A tyrosine on a short helix, flanked by a methionine and a nearby strand with backbone available for pairing, marks this site on an odorant-binding protein from Endopterygota. The binder is a nanobody, numbered sequentially along its chain rather than by an antibody scheme. All structures and binding outcomes here come from computation, and none has been measured.

Target sequence: MSIVDENYESKCDDNGKNKLKICCQHCPSVILSPGAASHQSLEFELPFMRRKAETEDEKVEQIGHYWLVEDMYTFENVSFTKTVDNIKYLACADCEIGPIGYMDISTNKSYVALSRVMYKE

Starting nanobody, which serves as the first lead: EVQLVESGGGLVQPGGSLTLSCAASGFPFSVHFMAWYRQAPGKKRELVAGIHEDGRTRYMDSVKGRFTISRDNAKNSVYLQMNSLRAEDTAVYYCAAKNFDKESFRSYWGQGTLVTVSS

Co-folded model of the target and the binder:
């Protein structure tokens, strides 16, 4: 992981919000409109990306850059999966591939991994 | 299946008024958060006003006191009364419905209605 390697600053406007639409990597679904989310540097382990119906394995990836979404009404489309501890994992609502991020149940804030989404004008 | 059809847009002078209407079908209207968004050329789409299923409302700061959102669950309709219109209110206005269904949060959008505020 490297902050510079993820190029997160180029994806942010002057206020630290996403410049571009945030979209699913696997289908045309729009997850978040421009300006909807704020960049956060934090470390969190996410399971490897998989289709919701696939057999889960325990492999995880440490990811350090997220789009913070403070209000669920901000999402265009997102699927919330089953709760694990205080976490609900997020996936694309249309193709059901995820996790693209997580929601912290104690705060009701959601975090979408910068590296697990696509950016479109 | 889901349809949101806006109407009421048009050309209006500064200081004037318009009422936007949105007729909804294909989903359980009474349990949805309903909203109006707008998008001016070259700008991001922004929330103008929203109304929860229980009637609670919220507004962007620049329209508070000038715009009123309302809903009629019997008619599956949401309205935006726009008063004291200004040039910066010129935009395409979109009706939106946002709901949590099973385990998914989804937004549905209309095609938009143009409001032009010009002398």
């Amino acid at each position: 992981m490297s902050i510079v390697d993820e190029n997160y600053e180029s994806k942010c406007d002057d206020n630290g919000k996403n410049k571009l639409k945030i979209c699913c990597q696997h289908c045309p679904s729009v997850i978040l409109s421009p300006g909807a989310a704020s960049h956060q540097s934090l470390e969190f382990e996410l399971p490897f990306m998989r289709r919701k119906a696939e057999t889960e394995d325990e492999k995880v990836e440490q990811i350090g850059h997220y789009w913070l979404v403070e209000d669920m009404y901000t999402f265009e489309n997102v699927s919330f999966t089953k709760t694990v501890d205080n976490i609900k994992y997020l996936a694309c609502a249309d193709c059901e591939i995820g996790p693209i991020g997580y929601m912290d149940i104690s705060t009701n804030k959601s975090y979408v991994a910068l590296s697990r989404v696509m950016y479109k004008e | 299946e889901v349809q949101l059809v806006e109407s009421g847009g048009g050309l209006v002078q500064p200081g004037g008024s318009l009422t936007l209407s949105c007729a909804a079908s294909g989903f359980p209207f009474s349990v949805h958060f309903m909203a109006w968004y707008r998008q001016a050329p070259g700008k991001k789409r922004e929330l103008v006003a929203g109304i929860h299923e229980d009637g609670r409302t919220r507004y962007m700061d620049s329209v508070k006191g000038r715009f009123t959102i309302s809903r009629d669950n019997a008619k599956n309709s949401v309205y935006l009364q726009m008063n004291s219109l200004r040039a910066e209110d010129t935009a395409v206005y979109y009706c939106a419905a946002k709901n949590f269904d099973k385990e998914s949060f989804r937004s549905y959008w209309g095609q938009g209605t143009l409001v032009t505020v010009s002398s």

What happens when the binder takes F100L and R106K together? In its CDR3 loop, F100 rests against target M72 and F80, while R106 forms a salt bridge with target D94, lies against A93 and hydrogen-bonds to the A93 backbone. The pair is predicted to impair binding severely, leaving no reliable model of the complex. Leucine lacks the flat ring and lysine the branched hydrogen-bonding group, and either loss could be responsible.

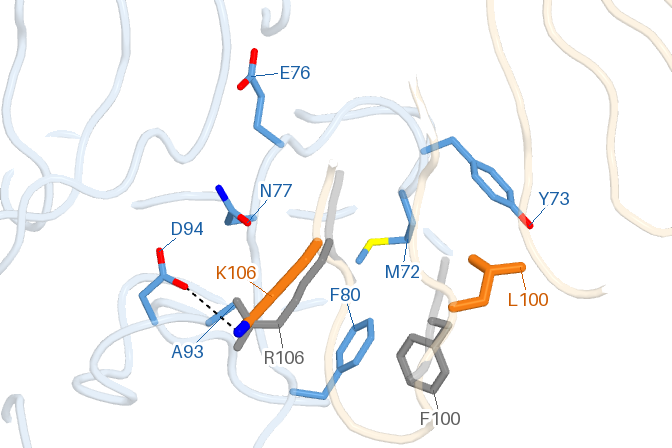
Binder mutations F100L and R106K near target M72, F80, A93 and D94, with old side chains gray, new ones orange and target residues blue. Here and below, any dashes link polar atoms that lie close in one sampled model; the text counts only contacts that most of the models share.

How does R106I fare alone, replacing the arginine that reaches target A93 and D94? Predicted binding is greatly impaired, and the nanobody cannot be placed with confidence. Isoleucine offers neither a charge nor a side-chain hydrogen bond, which suggests that nonpolar contact is not enough here.

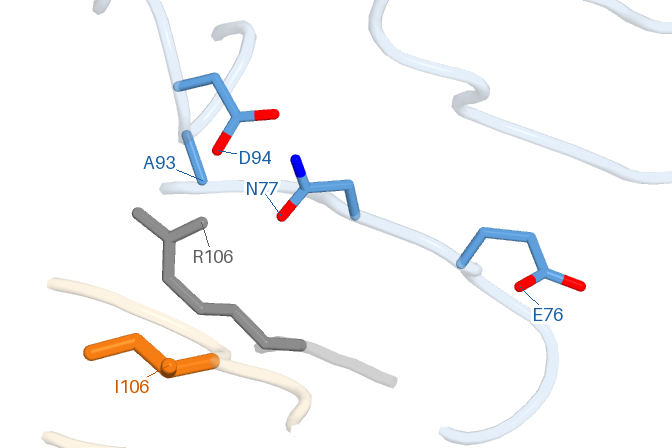
Binder R106I beside target A93 and D94.

What does F33L do in CDR1, where the binder's phenylalanine leans on target Y73? It is predicted to impair binding sharply, with no dependable bound arrangement. Leucine is still hydrophobic, so the likely loss is the broad aromatic surface meeting the tyrosine.

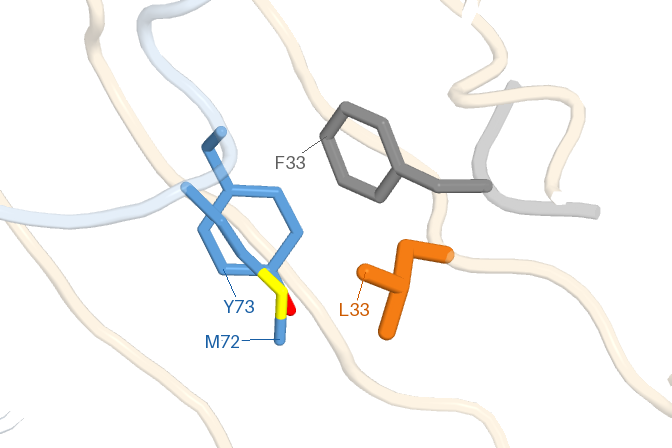
Binder F33L beside target M72 and Y73.

What if F33I and F100T replace both the ring against target Y73 and the ring against M72 and F80? A large impairment of binding is predicted, and the new contacts are uncertain. These smaller, branched side chains probably cover the hydrophobic patch poorly, though their effects cannot be separated.

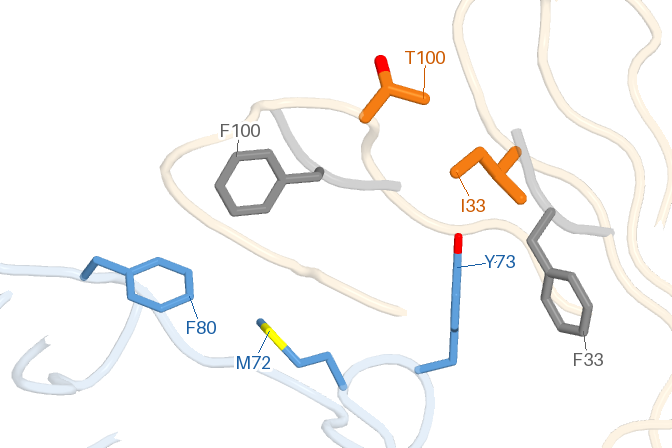
Binder F33I and F100T with target M72, Y73 and F80.

How does S104T combine with R106V? Binder S104 only grazes target V78, S79 and A93, whereas R106 engages A93 and D94. The combination is expected to impair binding heavily and yields no trustworthy complex. As with R106I, losing arginine could be explanation enough, so little is learned about threonine at 104.

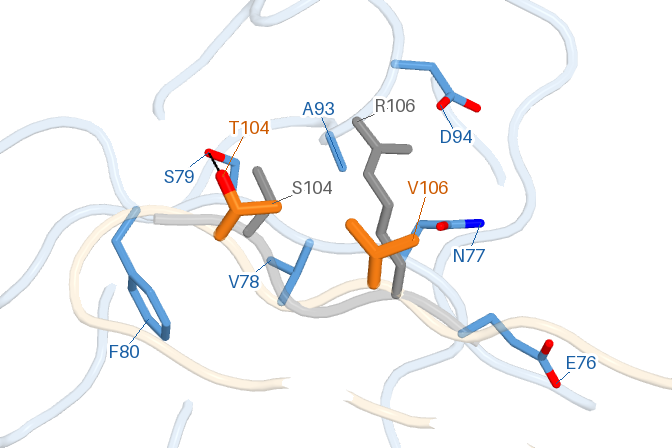
Binder S104T and R106V with target V78, S79, A93 and D94.

What follows from K98T, given that this CDR3 lysine lies along target Y73 and hydrogen-bonds to the backbone of Y73 and F75? Modelled binding is badly impaired, with no clear placement on the target. Threonine is probably too short to reach the carbonyl oxygens that accept lysine's hydrogen bonds.

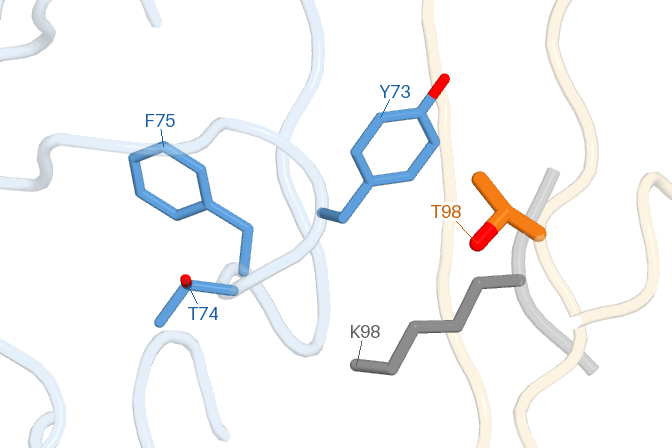
Binder K98T beside target Y73, T74 and F75.

What if K98T comes with F105L? Alongside the lysine's contacts with target Y73 and F75, binder F105 nestles among M72, Y73 and F75 and pairs its backbone with V78. These mutations are also predicted to impair binding severely, without a credible complex. K98T does that alone, so the leucine cannot be judged.

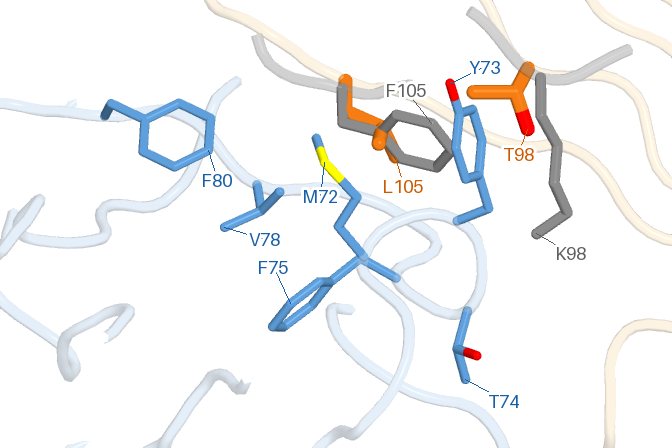
Binder K98T and F105L with target M72, Y73, F75 and V78.

How does F105W affect the phenylalanine's niche among target M72, Y73 and F75? It is predicted to impair binding, though less drastically than the preceding mutations, and the starting design remains the current lead. The tryptophan's contacts are unresolved, but its double ring may be too bulky for the space.

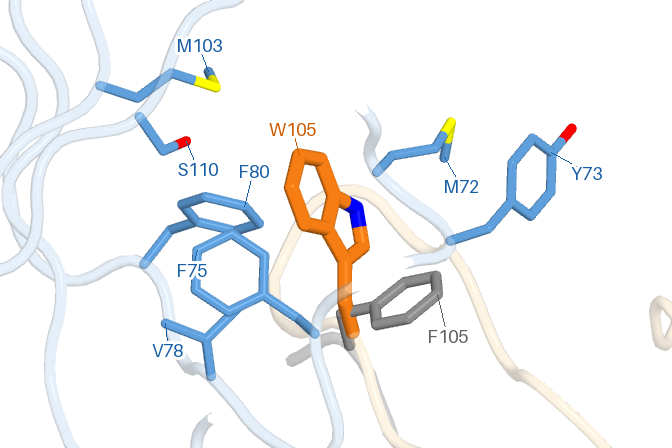
Binder F105W among target M72, Y73, F75, V78 and F80.

What comes of pairing F33Y with F105L, changing the ring on target Y73 and the ring among M72, Y73 and F75? The pair is predicted to improve binding, and this design becomes the current lead. Both new residues keep their predecessors' contacts, including the backbone pairing with target V78. Elsewhere, binder S104 gains a hydrogen bond to target S79, while binder E103 loses its salt bridge to target K52, and binder S107 and W109 lose hydrogen bonds to the target's F75 backbone and E76, respectively. Tyrosine preserves the aromatic ring and leucine may fit its niche more easily, but neither can take the credit alone.

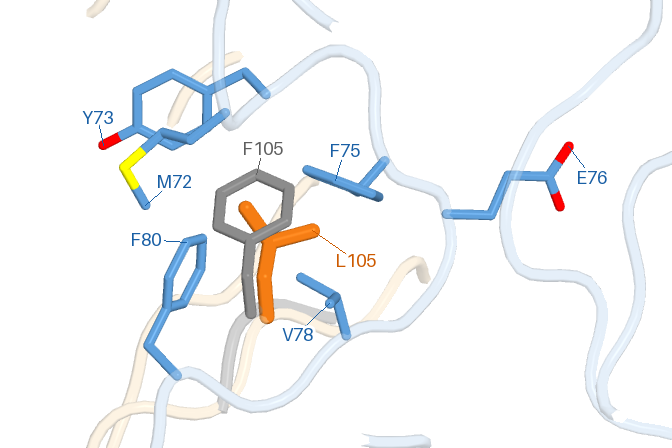
Binder F105L among target M72, Y73, F75 and V78.

What does S107T do to this lead, whose CDR3 serine touches target E76 and bonds to its backbone through both side chain and main chain? Predicted binding is essentially unchanged, so the serine stays. Threonine keeps those contacts, presumably because it also has a hydroxyl, although a salt bridge between binder R45 and target E76 disappears.

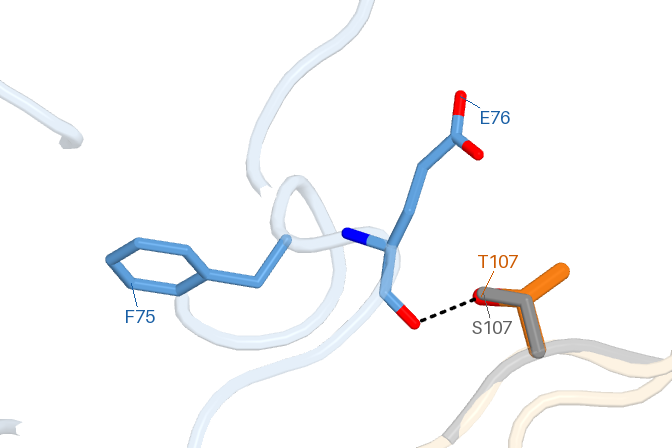
Binder S107T beside target F75 and E76.

How does K98T behave in the current lead, where the lysine rests on target Y73 and bonds to the F75 backbone? Once more it is predicted to impair binding greatly, and no convincing complex emerges. The need for lysine's reach or charge seems to persist with Y33 and L105 present.

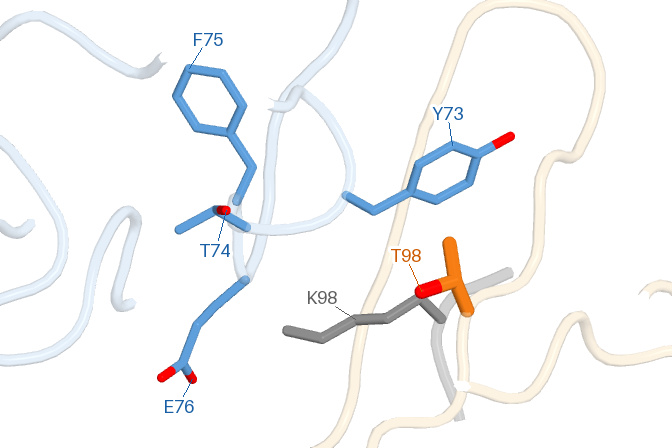
Binder K98T with target Y73, T74, F75 and E76.

What if K102E accompanies K98T, changing a CDR3 lysine with no lasting target contact as well as the one on Y73 and F75? Binding is computed to be far weaker, and the contacts cannot be assigned. Losing K98 is the simplest explanation, and the charge reversal provides no evident rescue.

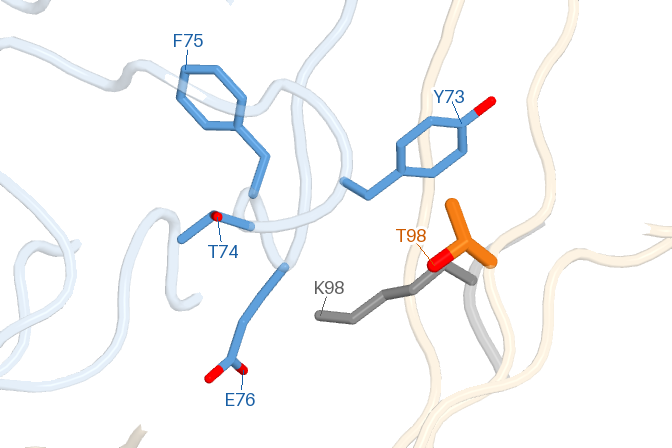
Binder K98T near target Y73 and F75.

How do F100L and L105Q fare, replacing the residue against target M72 and F80 and the one against M72, Y73 and F75? They are predicted to impair binding steeply, leaving the bound geometry in doubt. Removing a ring and putting a polar amide in hydrophobic surroundings could each be costly.

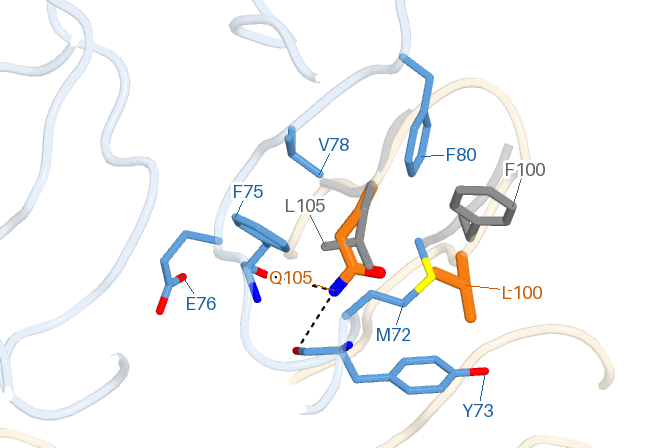
Binder F100L and L105Q with target M72, Y73, F75 and F80.

What about L105Y alone, at the leucine nestled among target M72, Y73 and F75? The prediction is a major impairment of binding, with no reliable placement. Since phenylalanine is accommodated in the starting design, tyrosine's extra hydroxyl may crowd the niche or be buried without a partner.

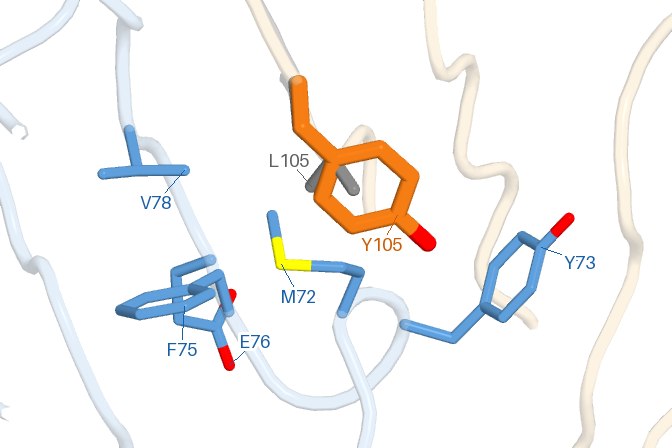
Binder L105Y among target M72, Y73, F75 and V78.

What is the effect of H52F in CDR2, where the lead's histidine touches target Y73 and hydrogen-bonds to D71? It is predicted to improve binding greatly and is carried forward into the current lead. F52 gives up the D71 bond but stays against Y73, while binder S107 and W109 regain their hydrogen bonds to the target's F75 backbone and E76, respectively. A more hydrophobic ring probably suits the tyrosine better and may help the rest of the interface settle.

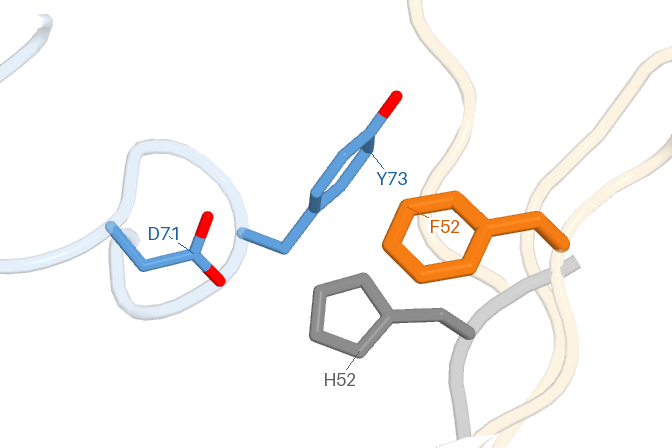
Binder H52F beside target D71 and Y73.

How does S107T fare with F52 in place, now that the serine touches target E76 and bonds to the backbone of both F75 and E76? Here it is predicted to impair binding, and the lead keeps serine. Threonine retains the E76 contacts but lacks the F75 bond. The earlier lead has no such bond to lose, which may explain why the same mutation is neutral there.

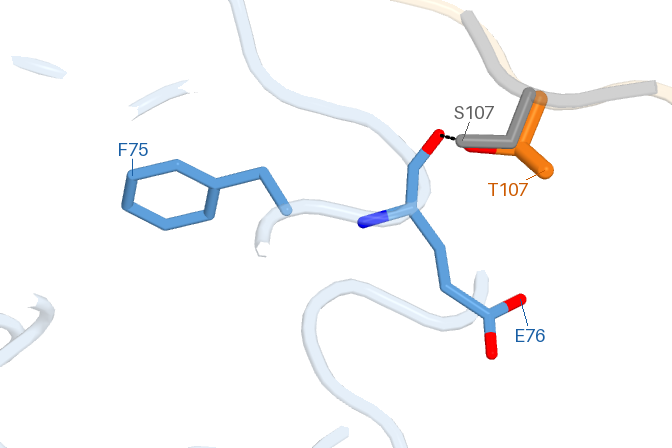
Binder S107T with target F75 and E76.

The best design overall carries F33Y, H52F and F105L. Its predicted binding is far better than that of the start, although confidence in the modelled interface is only moderate.

Final nanobody sequence: EVQLVESGGGLVQPGGSLTLSCAASGFPFSVHYMAWYRQAPGKKRELVAGIFEDGRTRYMDSVKGRFTISRDNAKNSVYLQMNSLRAEDTAVYYCAAKNFDKESLRSYWGQGTLVTVSS

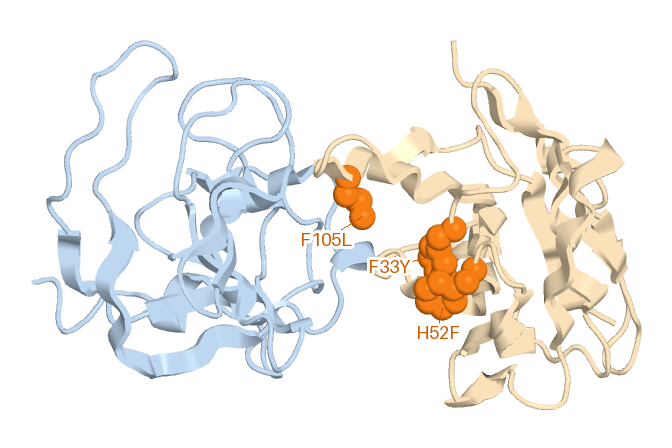
The whole final complex, with the target pale blue, the binder pale orange and side chains that differ from the start as orange spheres.

For this target, the predictions favor aromatic rings around its Y73, with tyrosine or phenylalanine at binder position 33 and phenylalanine at 52. At 105 they favor leucine or phenylalanine against target M72, Y73 and F75, with leucine's advantage seen only alongside Y33. Binder F100 covers target M72 and F80 and appears worth keeping, though it is never changed alone.

Around that hydrophobic core, the favored binder keeps K98 reaching the target's Y73 and F75 backbone, R106 engaging A93 and D94, and a small serine at 107 bonding to F75 and E76. Its CDR3 backbone pairs with target E76, V78 and F80. The predictions argue against an aliphatic residue at 33, tryptophan or tyrosine at 105, threonine at 98 or 107, and a nonpolar replacement for R106.